Side-chain substitutions in a nanobody against an Rrf2 family regulator

The starting design was a 124-residue nanobody (VHH), modelled against a patch of helix and loop on an Rrf2 family transcriptional regulator from Chloroflexota.

Target sequence: MRVSAKELYGLRAMGEFARHYGQGPLSLADVARSQGISQPYLEQIAADLRRAGLLCSKRGAQGGYTLARSPSTMTAGDVIRALEGNILPVQCMADEMCVPCSHEEGCTARGMWEVVRDRLVETLDSMTLADL

Starting nanobody: QVQLVESGGGLVQAGGSLRLSCAASRRTDSISVTAWFRQAPGKEREFVAKIILVIDLKTYGDSVKGRFTISRDKGKNTVYLQMDSLKPEDTAVYYCAAKDKRKRPTPESFFNYWGQGTQVTVSS

Here is the predicted structure of the unmutated complex.
């Protein structure tokens, strides 16, 4: 089980925005440099986060991005959902065309993955960006 | 409706200790985070401590780190704040707050439930 590059870099970027919250907009170029993320990739991530209502942009010479609200009200789960659409430990839980485990009979592996998913969701939704 | 009730406040001399309790009225298995905040007269409410129950992760405000300890009853009914080496600056109303894992956070608040507060006064 691996964290995607998008999730990893998305959380790193949002941590930076959280630490800068209340200090004016922060440019994507500065975040890309400080967090070691390619700027084009960070631009894609920021677009998803803005679309989900987690970032706001400000135009102009002093422009950039800021969190849409206090980092104490925004969770790590919010970020992951904005970037991936869901919080799942394995891909096959997301797709109803996933190959059924053992034709559903005695498939204890799916039950285990549901428990893992529930703990992931609870944990990520209990951690705020202020915790980063 | 979940109700949070704080107890254990009172008057104590500087250098002393108090233990605050935060008890939930029902559905304690749905509480995912419990936190303590405090507010002194004329000041903004300040974060003191929180515990993320599923992973037993505890965090503290800078002003209380090393002096205060948050803990919970194994039965998940009560969360405690042990306050040691108390200073006059710790004088405030202390509030318990909790997050319900079944409820969505609002843009204005992470916590769904707040207690009425308990007064802590530390004299010189």
């Amino acid at each position: 089980m691996r964290v995607s590059a998008k999730e990893l870099y998305g959380l790193r970027a949002m941590g930076e925005f959280a630490r800068h919250y209340g200090q004016g907009p922060l440019s994507l170029a500065d975040v890309a440099r400080s967090q070691g993320i390619s700027q084009p990739y960070l631009e894609q991530i920021a677009a998803d986060l803005r679309r989900a209502g987690l970032l706001c942009s400000k135009r102009g010479a002093q422009g950039g991005y800021t969190l849409a609200r206090s980092p104490s009200t925004m969770t790590a789960g919010d970020v992951i959902r904005a970037l991936e659409g869901n919080i799942l430990p394995v891909q096959c839980m997301a797709d109803e065309m996933c190959v059924p485990c053992s034709h559903e009979e005695g498939c204890t592996a799916r039950g285990m993955w549901e428990v893992v998913r529930d703990r992931l969701v609870e944990t990520l939704d209990s951690m705020t960006l202020a915790d980063l | 409706q979940v109700q949070l009730v704080e107890s254990g406040g009172g008057l104590v001399q500087a250098g002393g200790s108090l233990r605050l309790s935060c008890a939930a009225s029902r559905r304690t298995d749905s509480i995912s985070v419990t936190a303590w905040f405090r507010q002194a007269p004329g000041k903004e409410r300040e974060f003191v401590a929180k515990i993320i129950l599923v992973i037993d992760l505890k965090t503290y405000g800078d002003s209380v780190k090393g002096r205060f300890t948050i803990s919970r009853d194994k039965g998940k009914n009560t969360v405690y704040l042990q306050m040691d080496s108390l200073k006059p600056e710790d004088t405030a109303v202390y509030y318990c707050a909790a997050k319900d894992k079944r409820k969505r956070p609002t843009p204005e608040s992470f916590f769904n439930y707040w207690g009425q507060g308990t007064q802590v006064t530390v004299s010189s």

Numbering runs sequentially along each chain, not by an antibody scheme. Nanobody residues V33 in CDR1, I52 in CDR2 and F110 in CDR3 converged on the target's helical S126, with F110 also covering target loop residues T75 and T128. The nanobody's V54 and K101 lay against target E122, and salt bridges joined K101 to that glutamate and nanobody K50 to target D131. All structures here were computed, so every binding effect is a prediction rather than a measurement.

1. The first variant was V54I+T59R+K99W+F110Y. V54 had touched target E122 and F110 target T75, S126 and T128, while T59 and K99 had no lasting partners. For this variant, the interface was predicted to bind better, and it became the working design. I54 reached target R119 as well as E122, and W99 lay against target D125 and S126. R59 and Y110 hydrogen-bonded to the target backbone at D131 and D125, respectively, and nanobody S32 gained a hydrogen bond to E122. Larger nonpolar side chains plausibly covered more of the helix, but no single substitution could be credited.

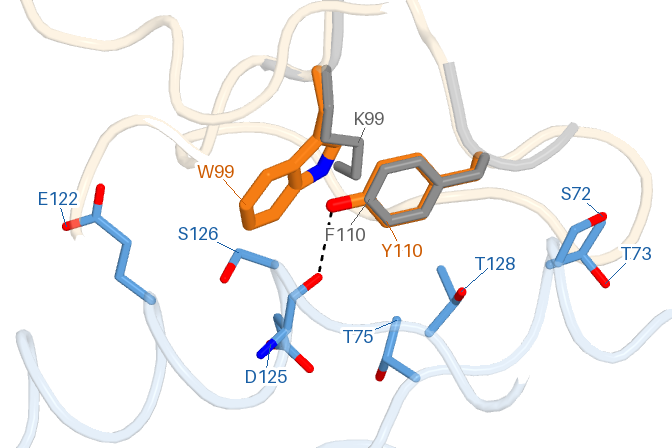
F110Y and K99W near target T75, D125, S126 and T128, with old side chains gray, new ones orange and target residues blue. Only one of the repeated predictions is pictured each time, with dashes for its possible hydrogen bonds; the text goes by what most predictions agree on, which may be fewer bonds.

2. In I52P+I54Y+L57I+W99G, the replaced CDR2 residues had met target S126 and M127 (I52), R119 and E122 (I54), and the edge of M127 (L57). W99 had covered target D125 and S126. Predicted engagement was greatly reduced relative to the working design. No reliable bound arrangement emerged. Glycine removed a broad ring and proline may have distorted CDR2, either of which could explain the loss.

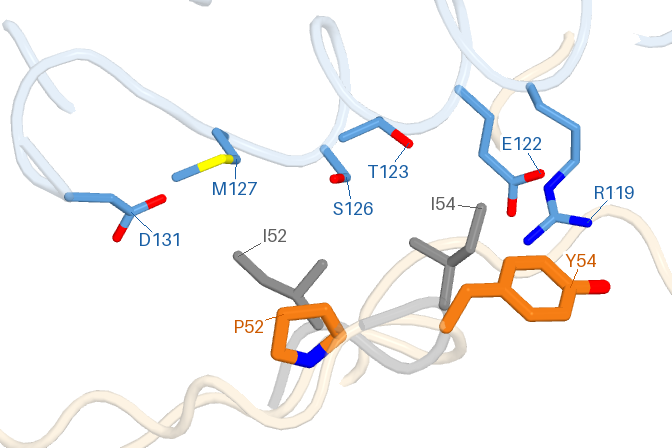
I54Y and I52P, laid onto the earlier design's pose, near target R119, E122, S126 and M127.

3. S32Q+V33G altered CDR1, where S32 had hydrogen-bonded to target E122 and V33 had rested on target S126. The computed outcome, compared with the working design, was a large loss. The nanobody could not be placed with confidence. Glutamine may have been too long for the serine's bond, while glycine offered no side chain for packing.

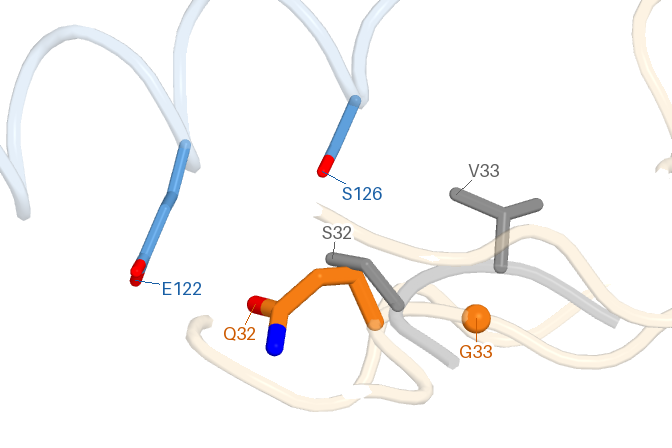
S32Q and V33G beside target E122 and S126.

4. K58T+T106N changed a CDR2 lysine with no regular partner and a CDR3 threonine that grazed target T73. Given these substitutions, the variant was expected to surpass the working design in binding, and it took that role. Neither position changed its contacts, but nanobody W99 now touched target E122, and nanobody P105 met target T75 and D125. The benefit may have come indirectly, through the way the loops settled.

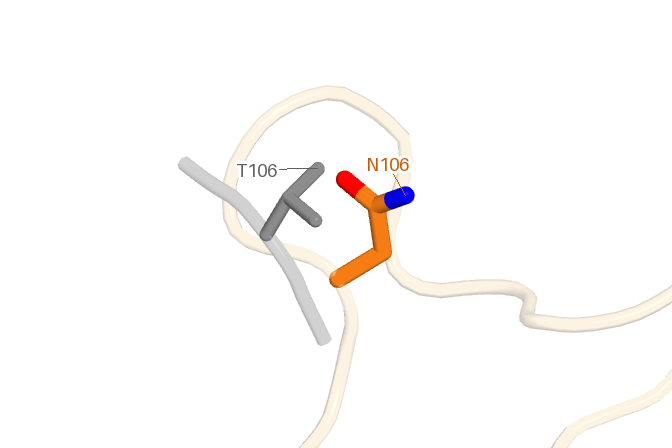
T106N, with no target residue near enough to be drawn.

5. I54V+W99K+E108D replaced residues that had touched target E122 (I54), E122, D125 and S126 (W99), and, faintly, T73 (E108). Carrying these, the binder formed a modelled interaction far weaker than that of the working design. V54 still met E122, but K99 and D108 held no stable contacts. Nanobody S32 also lost E122, and nanobody I55 lost target M127. The missing tryptophan was a likely contributor, since a flexible lysine offers no comparable flat surface.

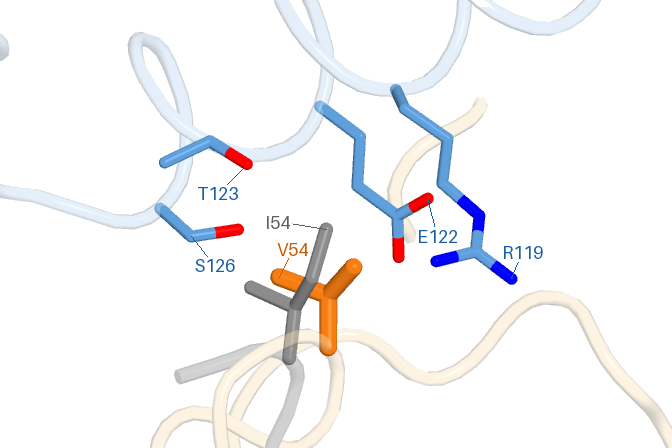
I54V beside target R119, E122, T123 and S126.

6. In I52G+S109I, the CDR2 isoleucine had pressed against target S126, and the CDR3 serine had brushed target T73. The interface was predicted to bind far worse than in the working design. There was no dependable pose to inspect. Removing the isoleucine side chain may have left a gap and loosened CDR2, although added bulk at 109 could also have mattered.

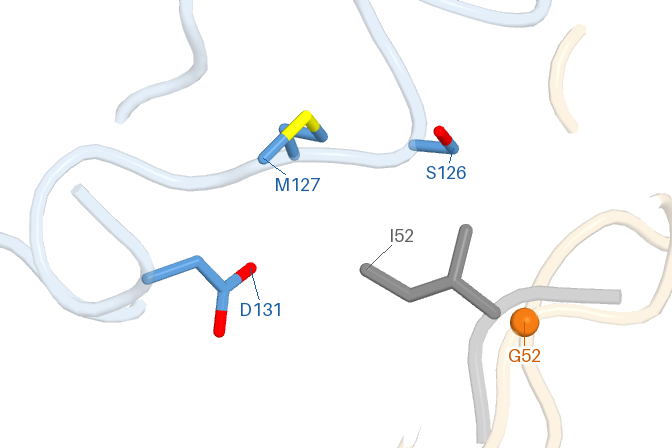
I52G, laid onto the earlier design's pose, near target S126, M127 and D131.

7. V33I+K50R+I54W+I55L changed residues whose target partners had been S126, D131, E122 and M127, respectively. Predicted engagement was reduced relative to the working design. I33 and R50 preserved the old contacts, and W54 hydrogen-bonded to E122 while reaching target T123. Nanobody P107 also gained target R69. However, L55 left M127, nanobody I52 left S126, and nanobody R59 traded its backbone bond at D131 for a salt bridge. The new contacts apparently did not repay the lost packing around S126 and M127.

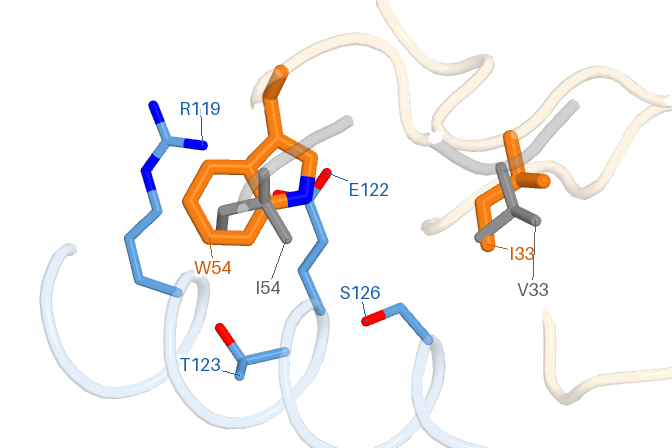
I54W and V33I near target R119, E122, T123 and S126.

8. K101N+S109H altered CDR3, where K101 had formed a salt bridge with target E122 and S109 had skimmed target T73. Against the working design, the predicted binding outcome was a large loss. The complex had no trustworthy pose. Neutral asparagine cannot pair charges with glutamate, which may have contributed, as may the bulkier histidine.

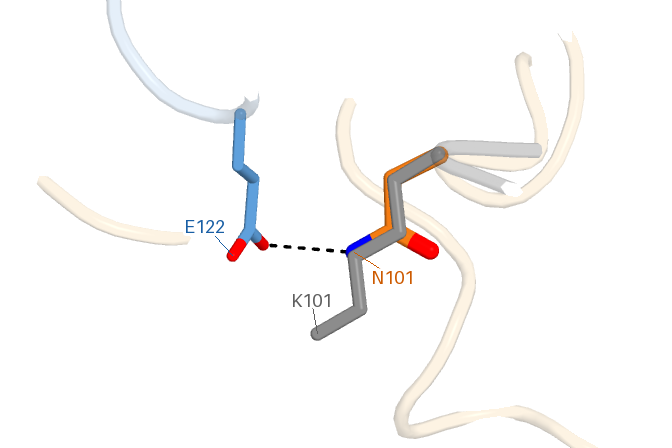
K101N beside target E122.

9. In I52L+I54V+Y110F, I52 had touched target S126 and I54 target E122. Y110 had covered target T75 and T128 and bonded to the backbone of target D125. The variant was expected to fall far short of the working design in binding. L52 added target M127 and V54 added target R119 and T123, while F110 lay on target T73 and T128 without the hydrogen bond. Nanobody I55 lost M127 and nanobody W99 lost E122, though a like-charge approach between nanobody R104 and target R81 also disappeared. These mixed changes did not readily explain so large a loss.

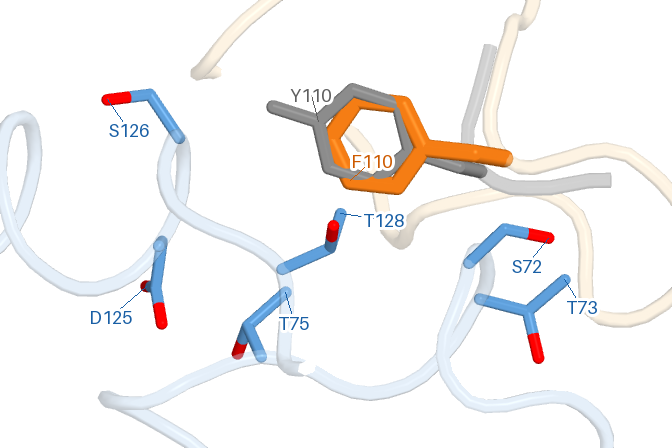
Y110F near target T73, T75, D125 and T128.

10. R59T+W99R+K103R+Y110F replaced the residues bonded to the target backbone at D131 (R59) and D125 (Y110), the tryptophan over target E122, D125 and S126, and an unengaged lysine. The binder's computed interaction was far weaker than that of the working design. T59 only grazed D131, R99 bonded to the D125 backbone, R103 stayed free, and F110 covered target T75, S126 and T128. Other contacts shifted, and nanobody S32 lost its bond to E122. As in variant 5, a flexible, charged side chain seemed a poor replacement for tryptophan, though it was not tested alone.

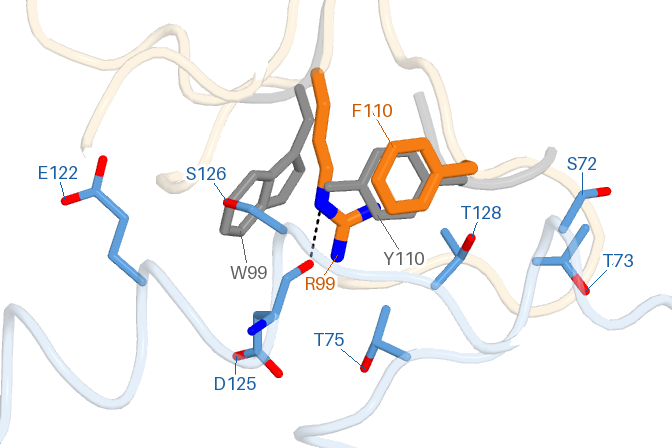
Y110F and W99R near target T75, E122, D125, S126 and T128.

11. L53Y+S109T+N112D involved L53 in CDR2 and N112 in CDR3, neither in regular contact, and S109, which had brushed target T73. For this variant, the interface was predicted to bind better, and it became the working design. T109 still only brushed T73, and Y53 and D112 found no steady partners. Nanobody P107 gained target R69, while nanobody W99 lost target E122. The contacts left the gain largely unexplained; a change in loop shape was one possibility.

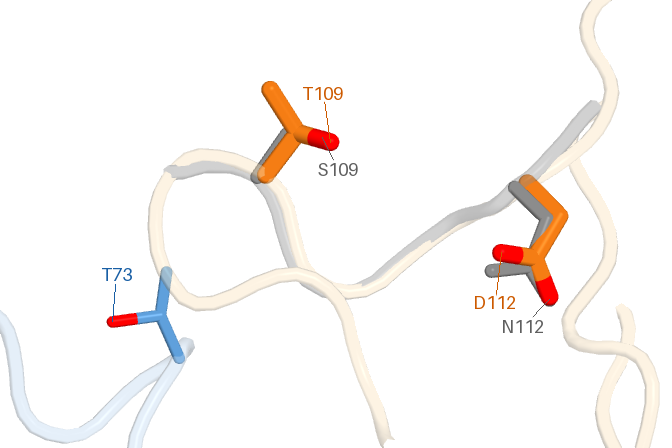
S109T and N112D, shown with target T73.

12. In S32F+I52V+R59G+P107L, S32 had bonded to target E122, I52 had covered target S126 and M127, and R59 had bonded to the backbone of target D131. P107 had touched target R69 and used its backbone to bond with target T73. Modelled engagement was sharply reduced relative to the working design. No convincing pose was found. Crowding by phenylalanine and the loss of proline's rigidity in CDR3 were among the possible causes.

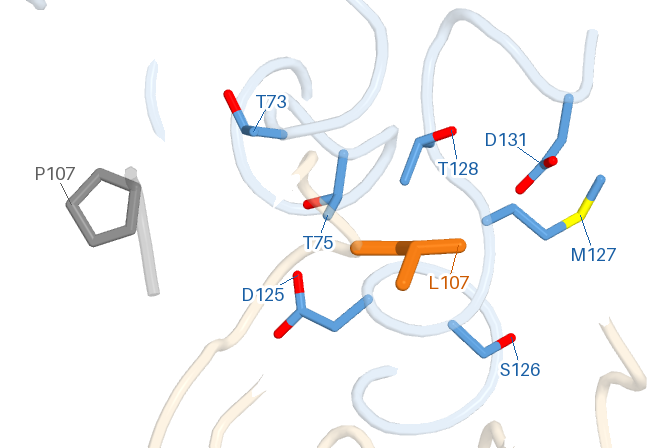
P107L, laid onto the earlier design's pose, near target T73, T75 and T128.

13. S32T+I55L+K101N changed both polar partners of target E122, along with the isoleucine on target M127. The predicted outcome, compared with the working design, was a loss. T32 scarcely reached E122, N101 offered a hydrogen bond in place of the salt bridge, and nanobody I54 shifted from E122 to target T123. Neither L55 nor nanobody I52 held M127. A looser grip on both E122 and M127 was the likely explanation.

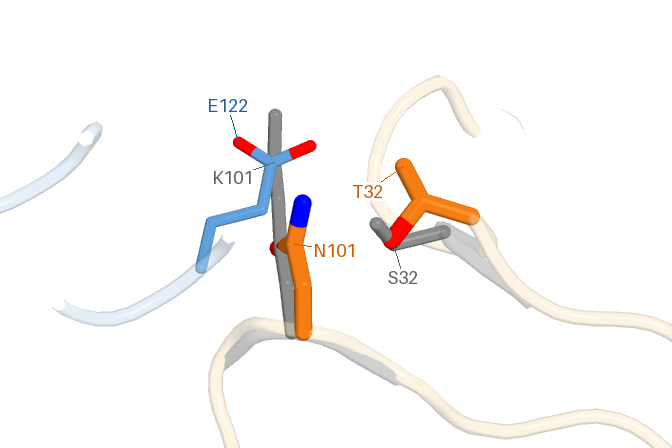
K101N and S32T beside target E122.

14. K50D+I52T+L57F altered CDR2, where K50 had paired with target D131, I52 had rested on target S126 and M127, and L57 had grazed M127. The variant was expected to fall far below the working design in binding. Its placement was uncertain. Aspartate would probably repel D131, and threonine would make a nonpolar contact smaller and more polar.

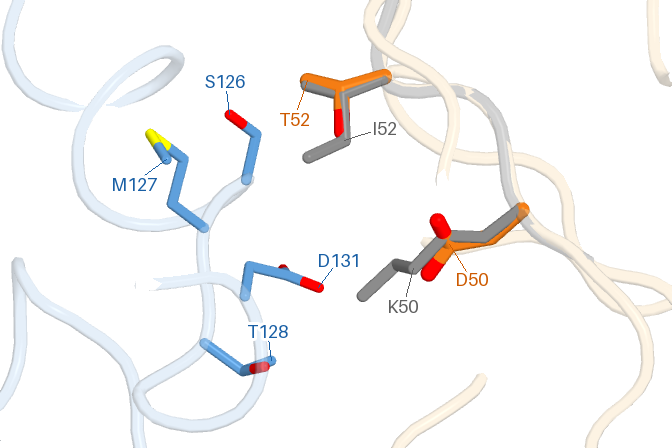
K50D and I52T, laid onto the earlier design's pose, near target S126, M127 and D131.

15. S32V+R59N replaced the hydrogen-bond donors to target E122 and to the backbone of target D131. Carrying this pair, the binder formed a predicted interaction weaker than that of the working design. V32 touched E122 but had no hydroxyl to bond with it, while N59 hydrogen-bonded to D131. Losing either the hydroxyl or the positive charge could have been costly on this acidic surface.

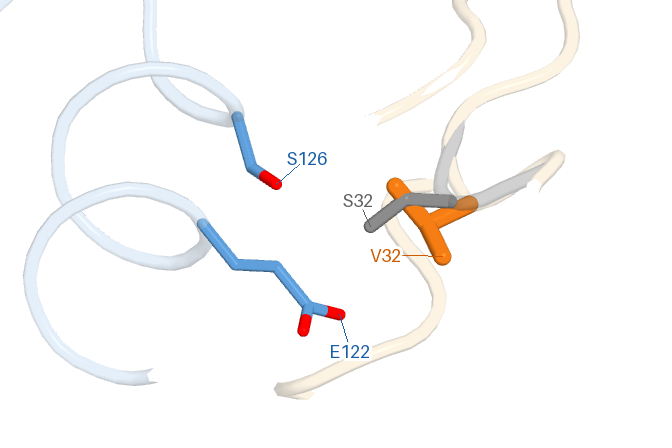
S32V beside target E122 and S126.

16. In E108D+Y110F, E108 had lightly touched target T73, and Y110 had covered target T75 and T128 while bonding to the backbone of target D125. The interface was predicted to bind about as well as before, and the working design was retained. D108 still grazed T73, and F110 covered T75, T128 and target S126 without the hydrogen bond. The ring thus seemed sufficient, suggesting that the losses in variants 9 and 10 owed more to their other substitutions.

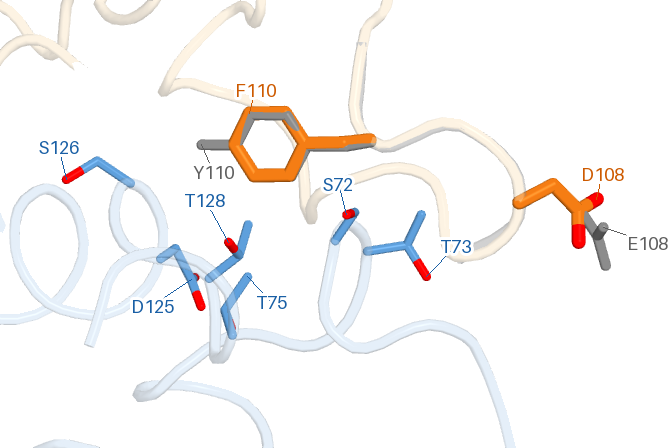
Y110F and E108D near target T73, T75, D125, S126 and T128.

The best design overall was variant 11, which combined V54I+T59R+K99W+F110Y, K58T+T106N and L53Y+S109T+N112D. It was predicted to bind far better than the starting design, and its interface was modelled with confidence.

Final nanobody: QVQLVESGGGLVQAGGSLRLSCAASRRTDSISVTAWFRQAPGKEREFVAKIIYIIDLTRYGDSVKGRFTISRDKGKNTVYLQMDSLKPEDTAVYYCAAWDKRKRPNPETYFDYWGQGTQVTVSS

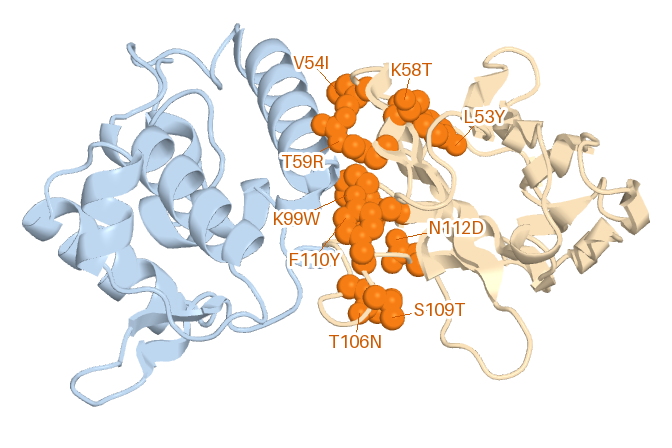
The final complex, with the target pale blue, the nanobody pale orange and side chains that differ from the start as orange spheres.

Against this target, the predictions favored nonpolar packing flanked by partners for its acidic residues. Nanobody V33, I52, I54 and I55 supplied branched side chains over target R119, E122, S126 and M127, and W99 laid a broad ring on target D125 and S126. Target E122 was best served by a small hydroxyl at nanobody position 32 and a lysine at 101, and target D131 by basic residues at 50 and 59. Along the target's loops, the favored design used prolines at 105 and 107 and an aromatic ring at 110, where tyrosine and phenylalanine appeared comparable.

The predictions disfavored every variant that replaced nanobody S32, I52 or W99, put leucine at 55, or removed the positive charge at 50, 59 or 101. Because substitutions always came in groups, these preferences remain inferences. Two predicted gains came from positions with little or no direct contact, which favors preserving the central contacts while varying the loop residues around them.